The target is a GNAT family acetyltransferase from Desulfobaculum bizertense, or possibly one domain of it. The site is a mostly helical surface bordered by loops and strands, and the binder is a 69-residue minibinder.

Target sequence: MSEQEHYVIRPALPRDIPVLIAMFNRTMPLVYKGIVPDELFPERLGIIATTLWREWTFVSVLHRATPGEALSLAEPPEHRGCGDPDGVGGLVHIVNDSHIGLLWLDDAFRGHGCGASLLDFAERHIAGTGHEEATLEVYAENTEAVKFYKHKGWKVSRRYVGEVGALVLAMHKELAG

Starting binder: MRRRLTRAEYARAIERLQEESPALRFSRERLREFIAAHSTEQLYFVLKNAERDVAEERRGGRRRRRRAF

The predicted pose of the binder on its target:
Amino acid sequence: MSEQEHYVIRPALPRDIPVLIAMFNRTMPLVYKGIVPDELFPERLGIIATTLWREWTFVSVLHRATPGEALSLAEPPEHRGCGDPDGVGGLVHIVNDSHIGLLWLDDAFRGHGCGASLLDFAERHIAGTGHEEATLEVYAENTEAVKFYKHKGWKVSRRYVGEVGALVLAMHKELAG
Amino acid sequence: MRRRLTRAEYARAIERLQEESPALRFSRERLREFIAAHSTEQLYFVLKNAERDVAEERRGGRRRRRRAF
């Protein structure tokens, strides 16, 4: 009989960054296959690595935790027992308190509502800073991500061809007061 | 050299760039761990993108500061 799995979202720490880099190196080429030309992946991954290096304080991570570990998150990070980077499987990066720059989930974390948890977290954070609207961008050909955002009430506001030659959807959602 | 440097040269350039742009940076130890997590080709793109970001900041661009409390 398995224990019920718990997923928590917390601010990123510098020690999370290698795990997130490894996650993107493994998964991004698979997710974007046929959307982003193969020869551009080193550059796209470099952009993500630079973002994580320079903006990690605006990143939150999603990780699998035991019930005891979830309770200990109320303590300062340096005093918590939760330093296991193997439990980290997703992130959200919020730009200017209004734009979702990255929202990503490792394959092993799919099927547990984790994507919805990350998106709900980002929407609440953005609303909590006083913004009435949140925005994001997604490749039109990433059809599963597009369906996900539409199910969560996001709408397309603009379409354009991005720097890698693929069609990009700019999406937005009005945040409830 | 702007295209093909050694790994050590990329690492030094990244370290120097962080020193010149101190806000919200890794400790020296964490920066070394970050550098070690990448191939030489990846470090080229990390440096290229970070140089662009720093240049934009110097021109009065993007305001990515955390909220003052």

The site takes in the target's helical residues from P14 to I21 and from P42 to E55, plus the adjoining W56 and T57. All structures and binding effects here are predicted by computer, not measured in a lab. Each round is compared with the parent sequence, meaning the best design so far.

## Round 1: F34M

With F34M, computed binding goes down sharply. In the binder's second helix, F34 lies against the target's I21, A49 and W53. The methionine variant cannot be placed reliably, which suggests that a flexible chain is a poor substitute for a broad, rigid ring here.

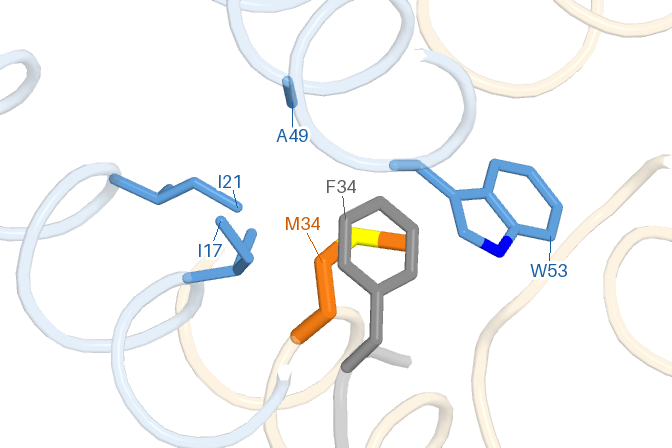
F34M beside target I17, I21, A49 and W53, with the old side chain gray, the new one orange and target residues blue. In every panel, a dashed line is a polar contact in that particular model; the text goes by what most predictions agree on, which may be fewer bonds.

## Round 2: I14F and L24F

Swapping in I14F and L24F together sends computed binding far down. Binder I14, in the first helix, touches target W53, and the loop residue L24 touches target T57. The variant's position is uncertain. Crowding by the larger rings is plausible, but neither swap can be singled out.

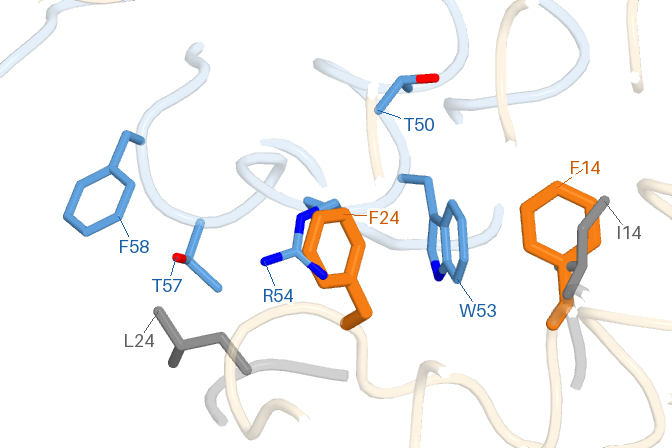
I14F and L24F, overlaid on the parent's pose, near target T50, W53, R54 and T57.

## Round 3: F45L

F45L makes computed binding go down a long way. F45, in the binder's third helix, covers target P42 and E43, while the leucine variant has no dependable binding mode. Aromatic faces pair well with proline rings, so hydrophobicity alone may not be enough.

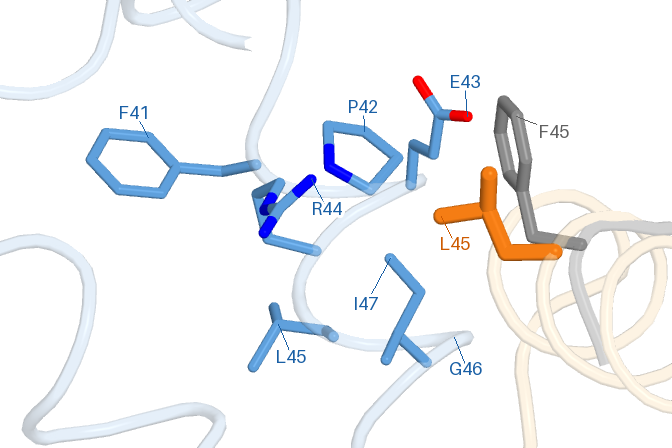
F45L, overlaid on the parent's pose, near target P42, E43 and G46.

## Round 4: E41W

After E41W, computed binding goes down steeply. Binder E41, also in the third helix, rests against target P42. No trustworthy arrangement emerges with tryptophan, perhaps because the bulky ring does not fit where a flexible, charged chain does.

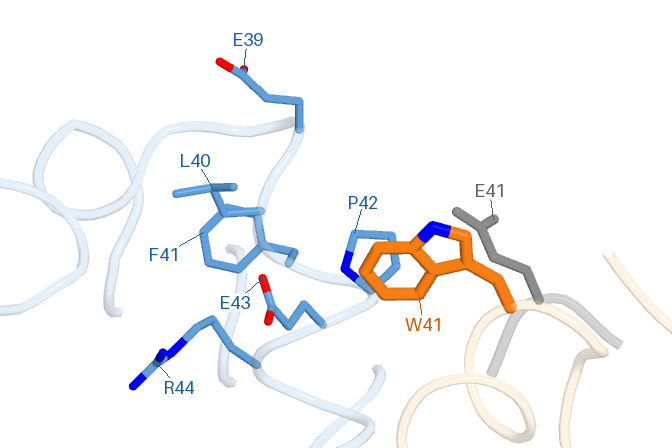
E41W, overlaid on the parent's pose, near target F41, P42 and E43.

## Round 5: R65T

Computed binding goes down with R65T. R65, in the binder's tail, has no consistent partner, whereas threonine reaches target H99. Binder L24 also picks up target W53. These added contacts do not explain the decline.

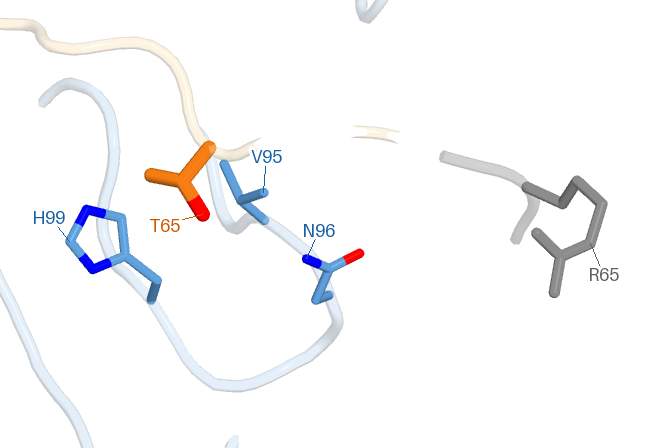
R65T near target V95, N96 and H99, with the parent overlaid on the new pose.

## Round 6: Q42T

For Q42T, computed binding goes down heavily. This third-helix position trades a hydrogen bond to target N25 for contact with target L45. Binder L24 gains contacts with target W53, but binder Q18 loses its hydrogen bond to it, and binder F26 and R30 leave target W56 and P14, respectively. Threonine branches next to the backbone and suits helices poorly, which may unsettle the wider interface.

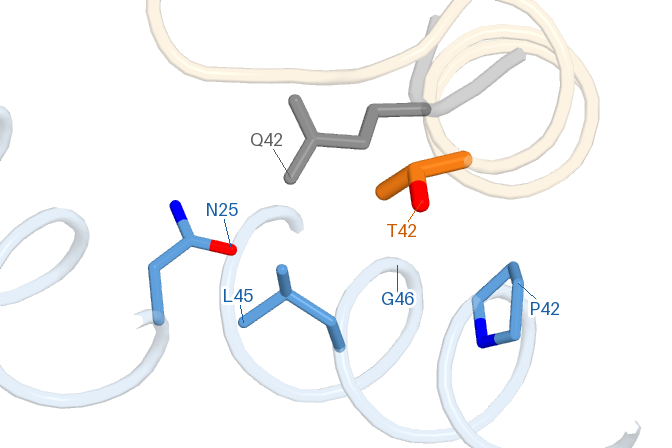
Q42T beside target N25, P42, L45 and G46.

## Round 7: F26Y

F26Y leaves computed binding about level. Either ring in this binder loop touches target P14, I17, W53 and W56, so the hydroxyl seems tolerated in this parent. Binder F69 gains contacts with target Y32 and G101, while binder Q42 loses its bond to target N25. The parent sequence stays.

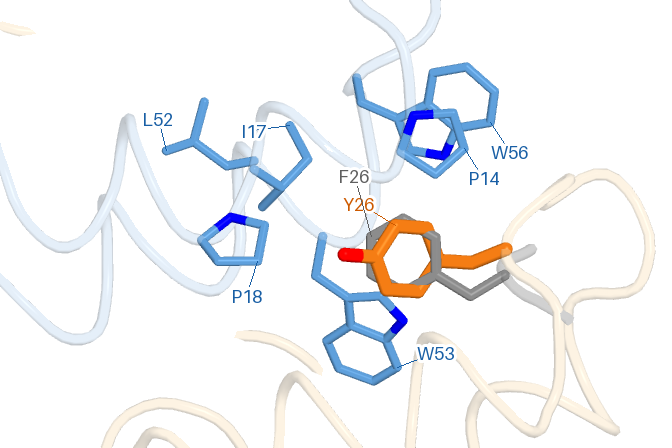
F26Y among target P14, I17, W53 and W56.

## Round 8: L24K and H38M

With L24K and H38M together, computed binding goes up. Lysine keeps leucine's contact with target T57 and adds W56, plausibly using its long hydrocarbon stem. Methionine only grazes target I21 and A49, which the loop histidine contacts more fully, and binder V46 loses a backbone hydrogen bond to target T50. Neither swap can take sole credit, and both enter the parent sequence.

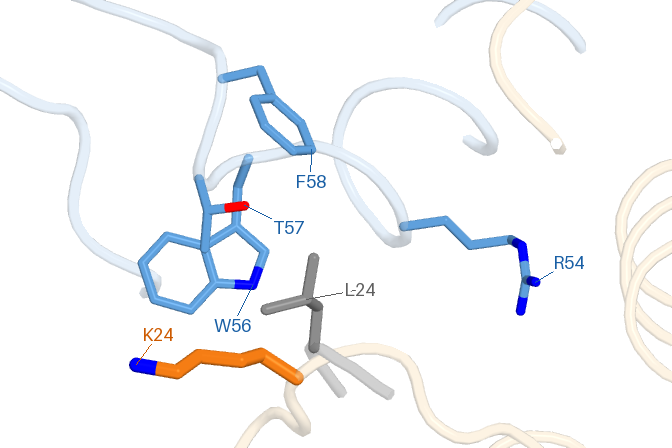
L24K beside target R54, W56 and T57.

## Round 9: R67S

Computed binding hardly moves with R67S. The binder's tail arginine only brushes target I47 and E137, and serine sits against E137. Apparently the positive charge contributes little here. The swap is not kept.

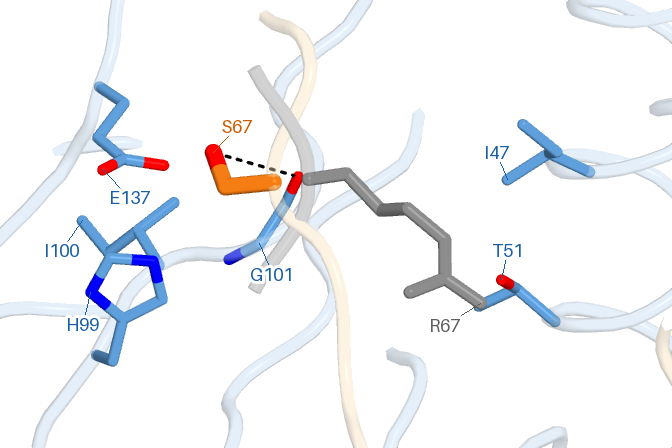
R67S near target I47, H99 and E137.

## Round 10: R64P

R64P also leaves computed binding essentially unchanged. Proline makes firmer contact with target E55 than the glancing arginine does, but stiffening this part of the binder's tail brings no evident benefit. The parent keeps R64.

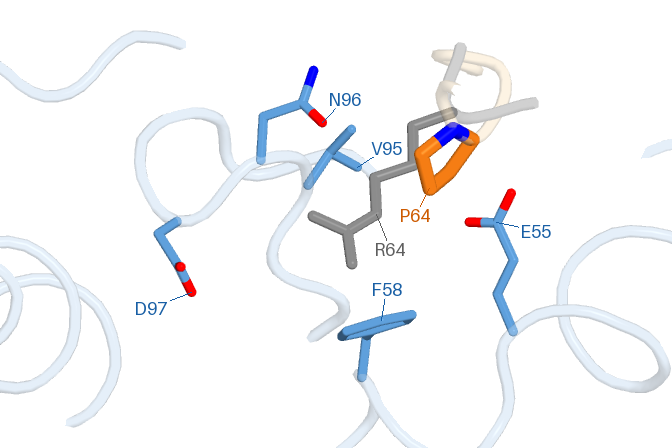
R64P near target E55, F58 and N96.

## Round 11: K24W

Under K24W, computed binding holds steady. The binder's loop side chain switches from target W56 and T57 to W53 and R54, apparently an even trade. Lysine stays, though it does not seem uniquely suited to the position.

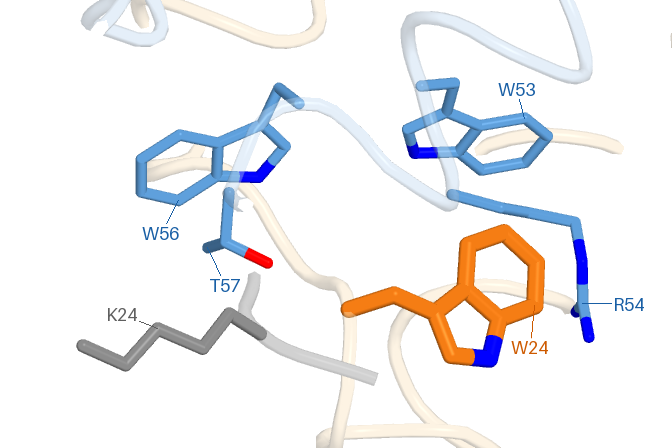
K24W beside target W53, R54, W56 and T57.

## Round 12: F26Y

When F26Y is made in the current parent, computed binding goes down sharply. Tyrosine keeps target W53 and W56 but loses P14 and I17, and binder Q18 no longer lies against W53. The same swap is neutral in round 7, before L24K and H38M, so tolerance for the hydroxyl seems to depend on the surrounding sequence.

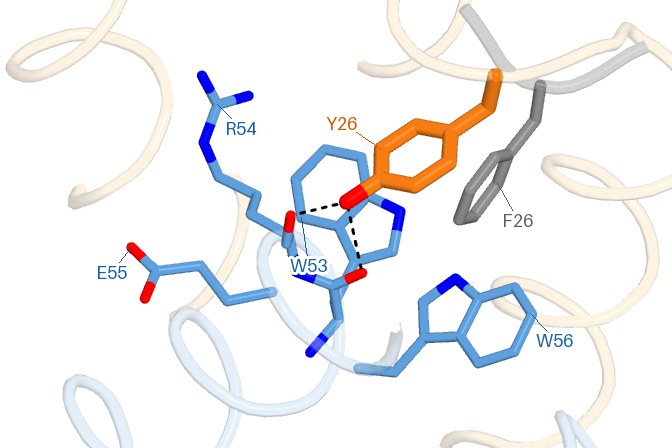
F26Y near target W53, R54 and W56, with the parent overlaid on the new pose.

## Round 13: L31P

L31P drives computed binding far down. Leucine in the binder's second helix touches target W53, and proline has no lasting contact. Binder Q18 also loses its hydrogen bond to W53, and binder K24 comes off target W56 and T57. Proline probably distorts the helix and displaces its neighbors.

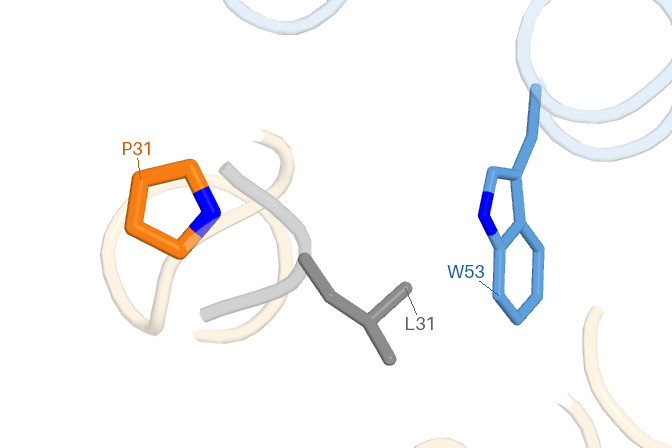
L31P beside target W53.

## Round 14: E33M and D53M

Pairing E33M with D53M makes computed binding go down. Position 33, in the binder's second helix, only skims target P18 either way. In the third helix, M53 touches target R54 and E55 but cannot form aspartate's salt bridge to R54. That loss is a likely cause, although the swaps are not tested separately.

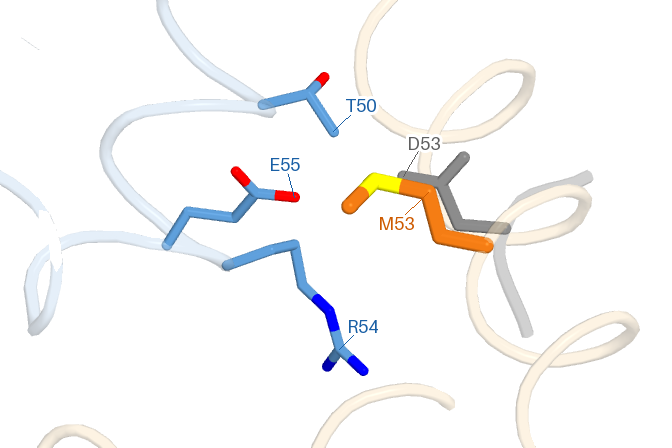
D53M beside target T50, R54 and E55.

## Round 15: F45G

With F45G, computed binding goes down by a wide margin. Glycine gives up the ring's contact with target P42 and makes only faint contact with target E43, G46 and T50. A new salt bridge from binder K48 to target E43 does not compensate. Glycine may weaken the helix too, but the leucine result in round 3 points to the ring itself.

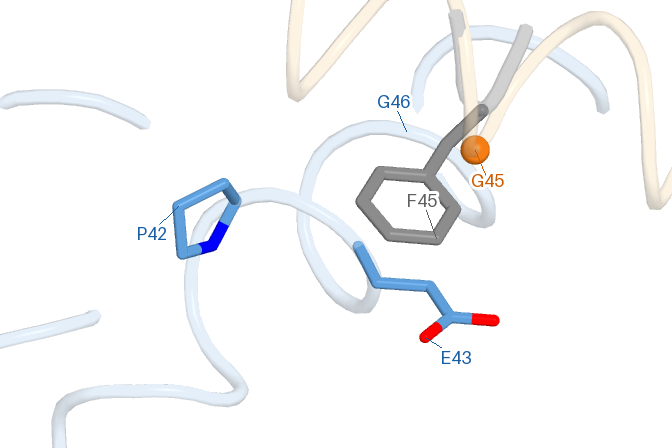
F45G beside target P42, E43 and G46.

## Round 16: A23M

A23M makes computed binding go up. Alanine in this binder loop has no regular contact, while methionine reaches target W53 and R54. Its longer, flexible chain probably covers more of the tryptophan and the arginine's stem. Binder D53 loses some close contact with R54, but the swap joins the parent sequence.

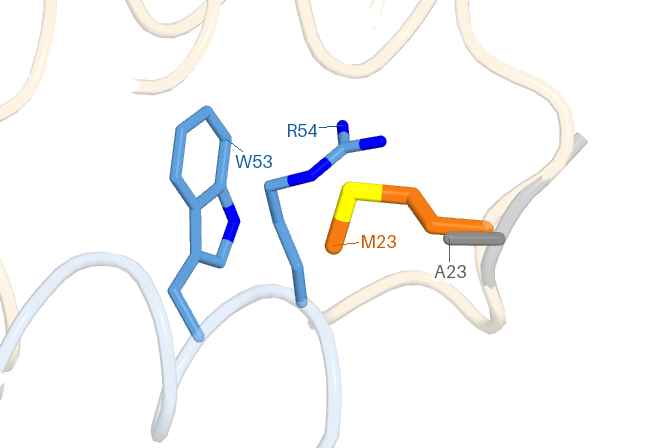
A23M beside target W53 and R54.

## Round 17: Q42L

Computed binding goes up with Q42L. Binder position 42 gives up its hydrogen bond to target N25 and its contact with P42, and settles against target L45. The binder shifts: its N49 and R64 gain target I47 and E55, respectively, while its F34 leaves target A49 and its R30 approaches the like-charged target R15. Threonine also reaches L45 in round 6, so that contact alone is insufficient. Leucine's greater hydrophobicity and better fit to a helix may make the difference. The swap is kept.

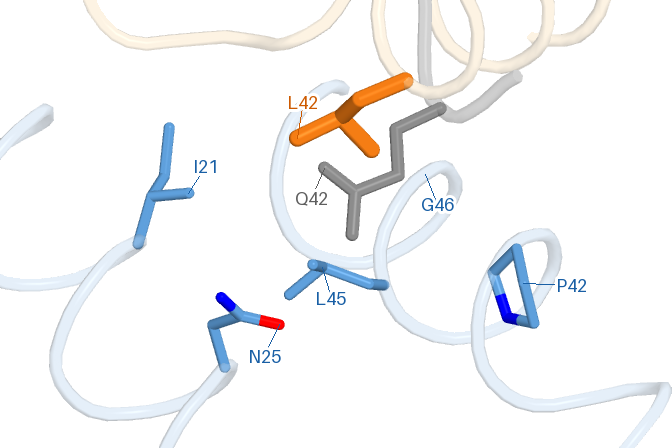
Q42L among target I21, N25, P42, L45 and G46.

## What the predictions favor

The best design carries A23M, L24K, H38M and Q42L, and its computed binding is far above that of the start, with a confidently modelled interface.

Final binder: MRRRLTRAEYARAIERLQEESPMKRFSRERLREFIAAMSTELLYFVLKNAERDVAEERRGGRRRRRRAF

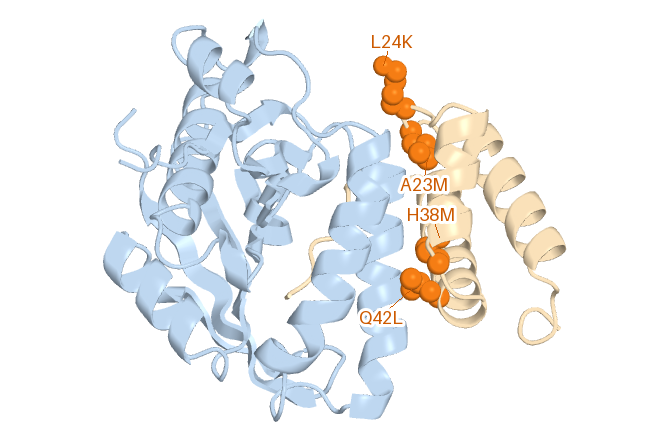
The whole final complex, with the target pale blue, the binder pale orange and the side chains that differ from the start as orange spheres.

The predictions favor a largely nonpolar cradle around target W53, formed by binder I14, M23, F26, L31, F34, V46 and A50, with a hydrogen bond from binder Q18. Phenylalanine is preferred at binder position 34, at 45 against target P42 and E43, and more conditionally at 26. Methionine suits binder position 23, and leucine suits 42, facing target L45. Binder position 24 accepts lysine or tryptophan.

Acidic side chains at binder positions 53 and 57 pair with target R54 and look worth keeping, though neither is tested alone. The binder's tail also touches the target in the final model, but none of the swaps tried there improves computed binding.

The predictions argue against removing the rings at binder positions 34 and 45, and against proline at 31, tryptophan at 41, threonine at 42 or 65, and the combination of I14F with L24F. Tyrosine at 26 is risky, since a swap that is harmless in one parent can be costly in another.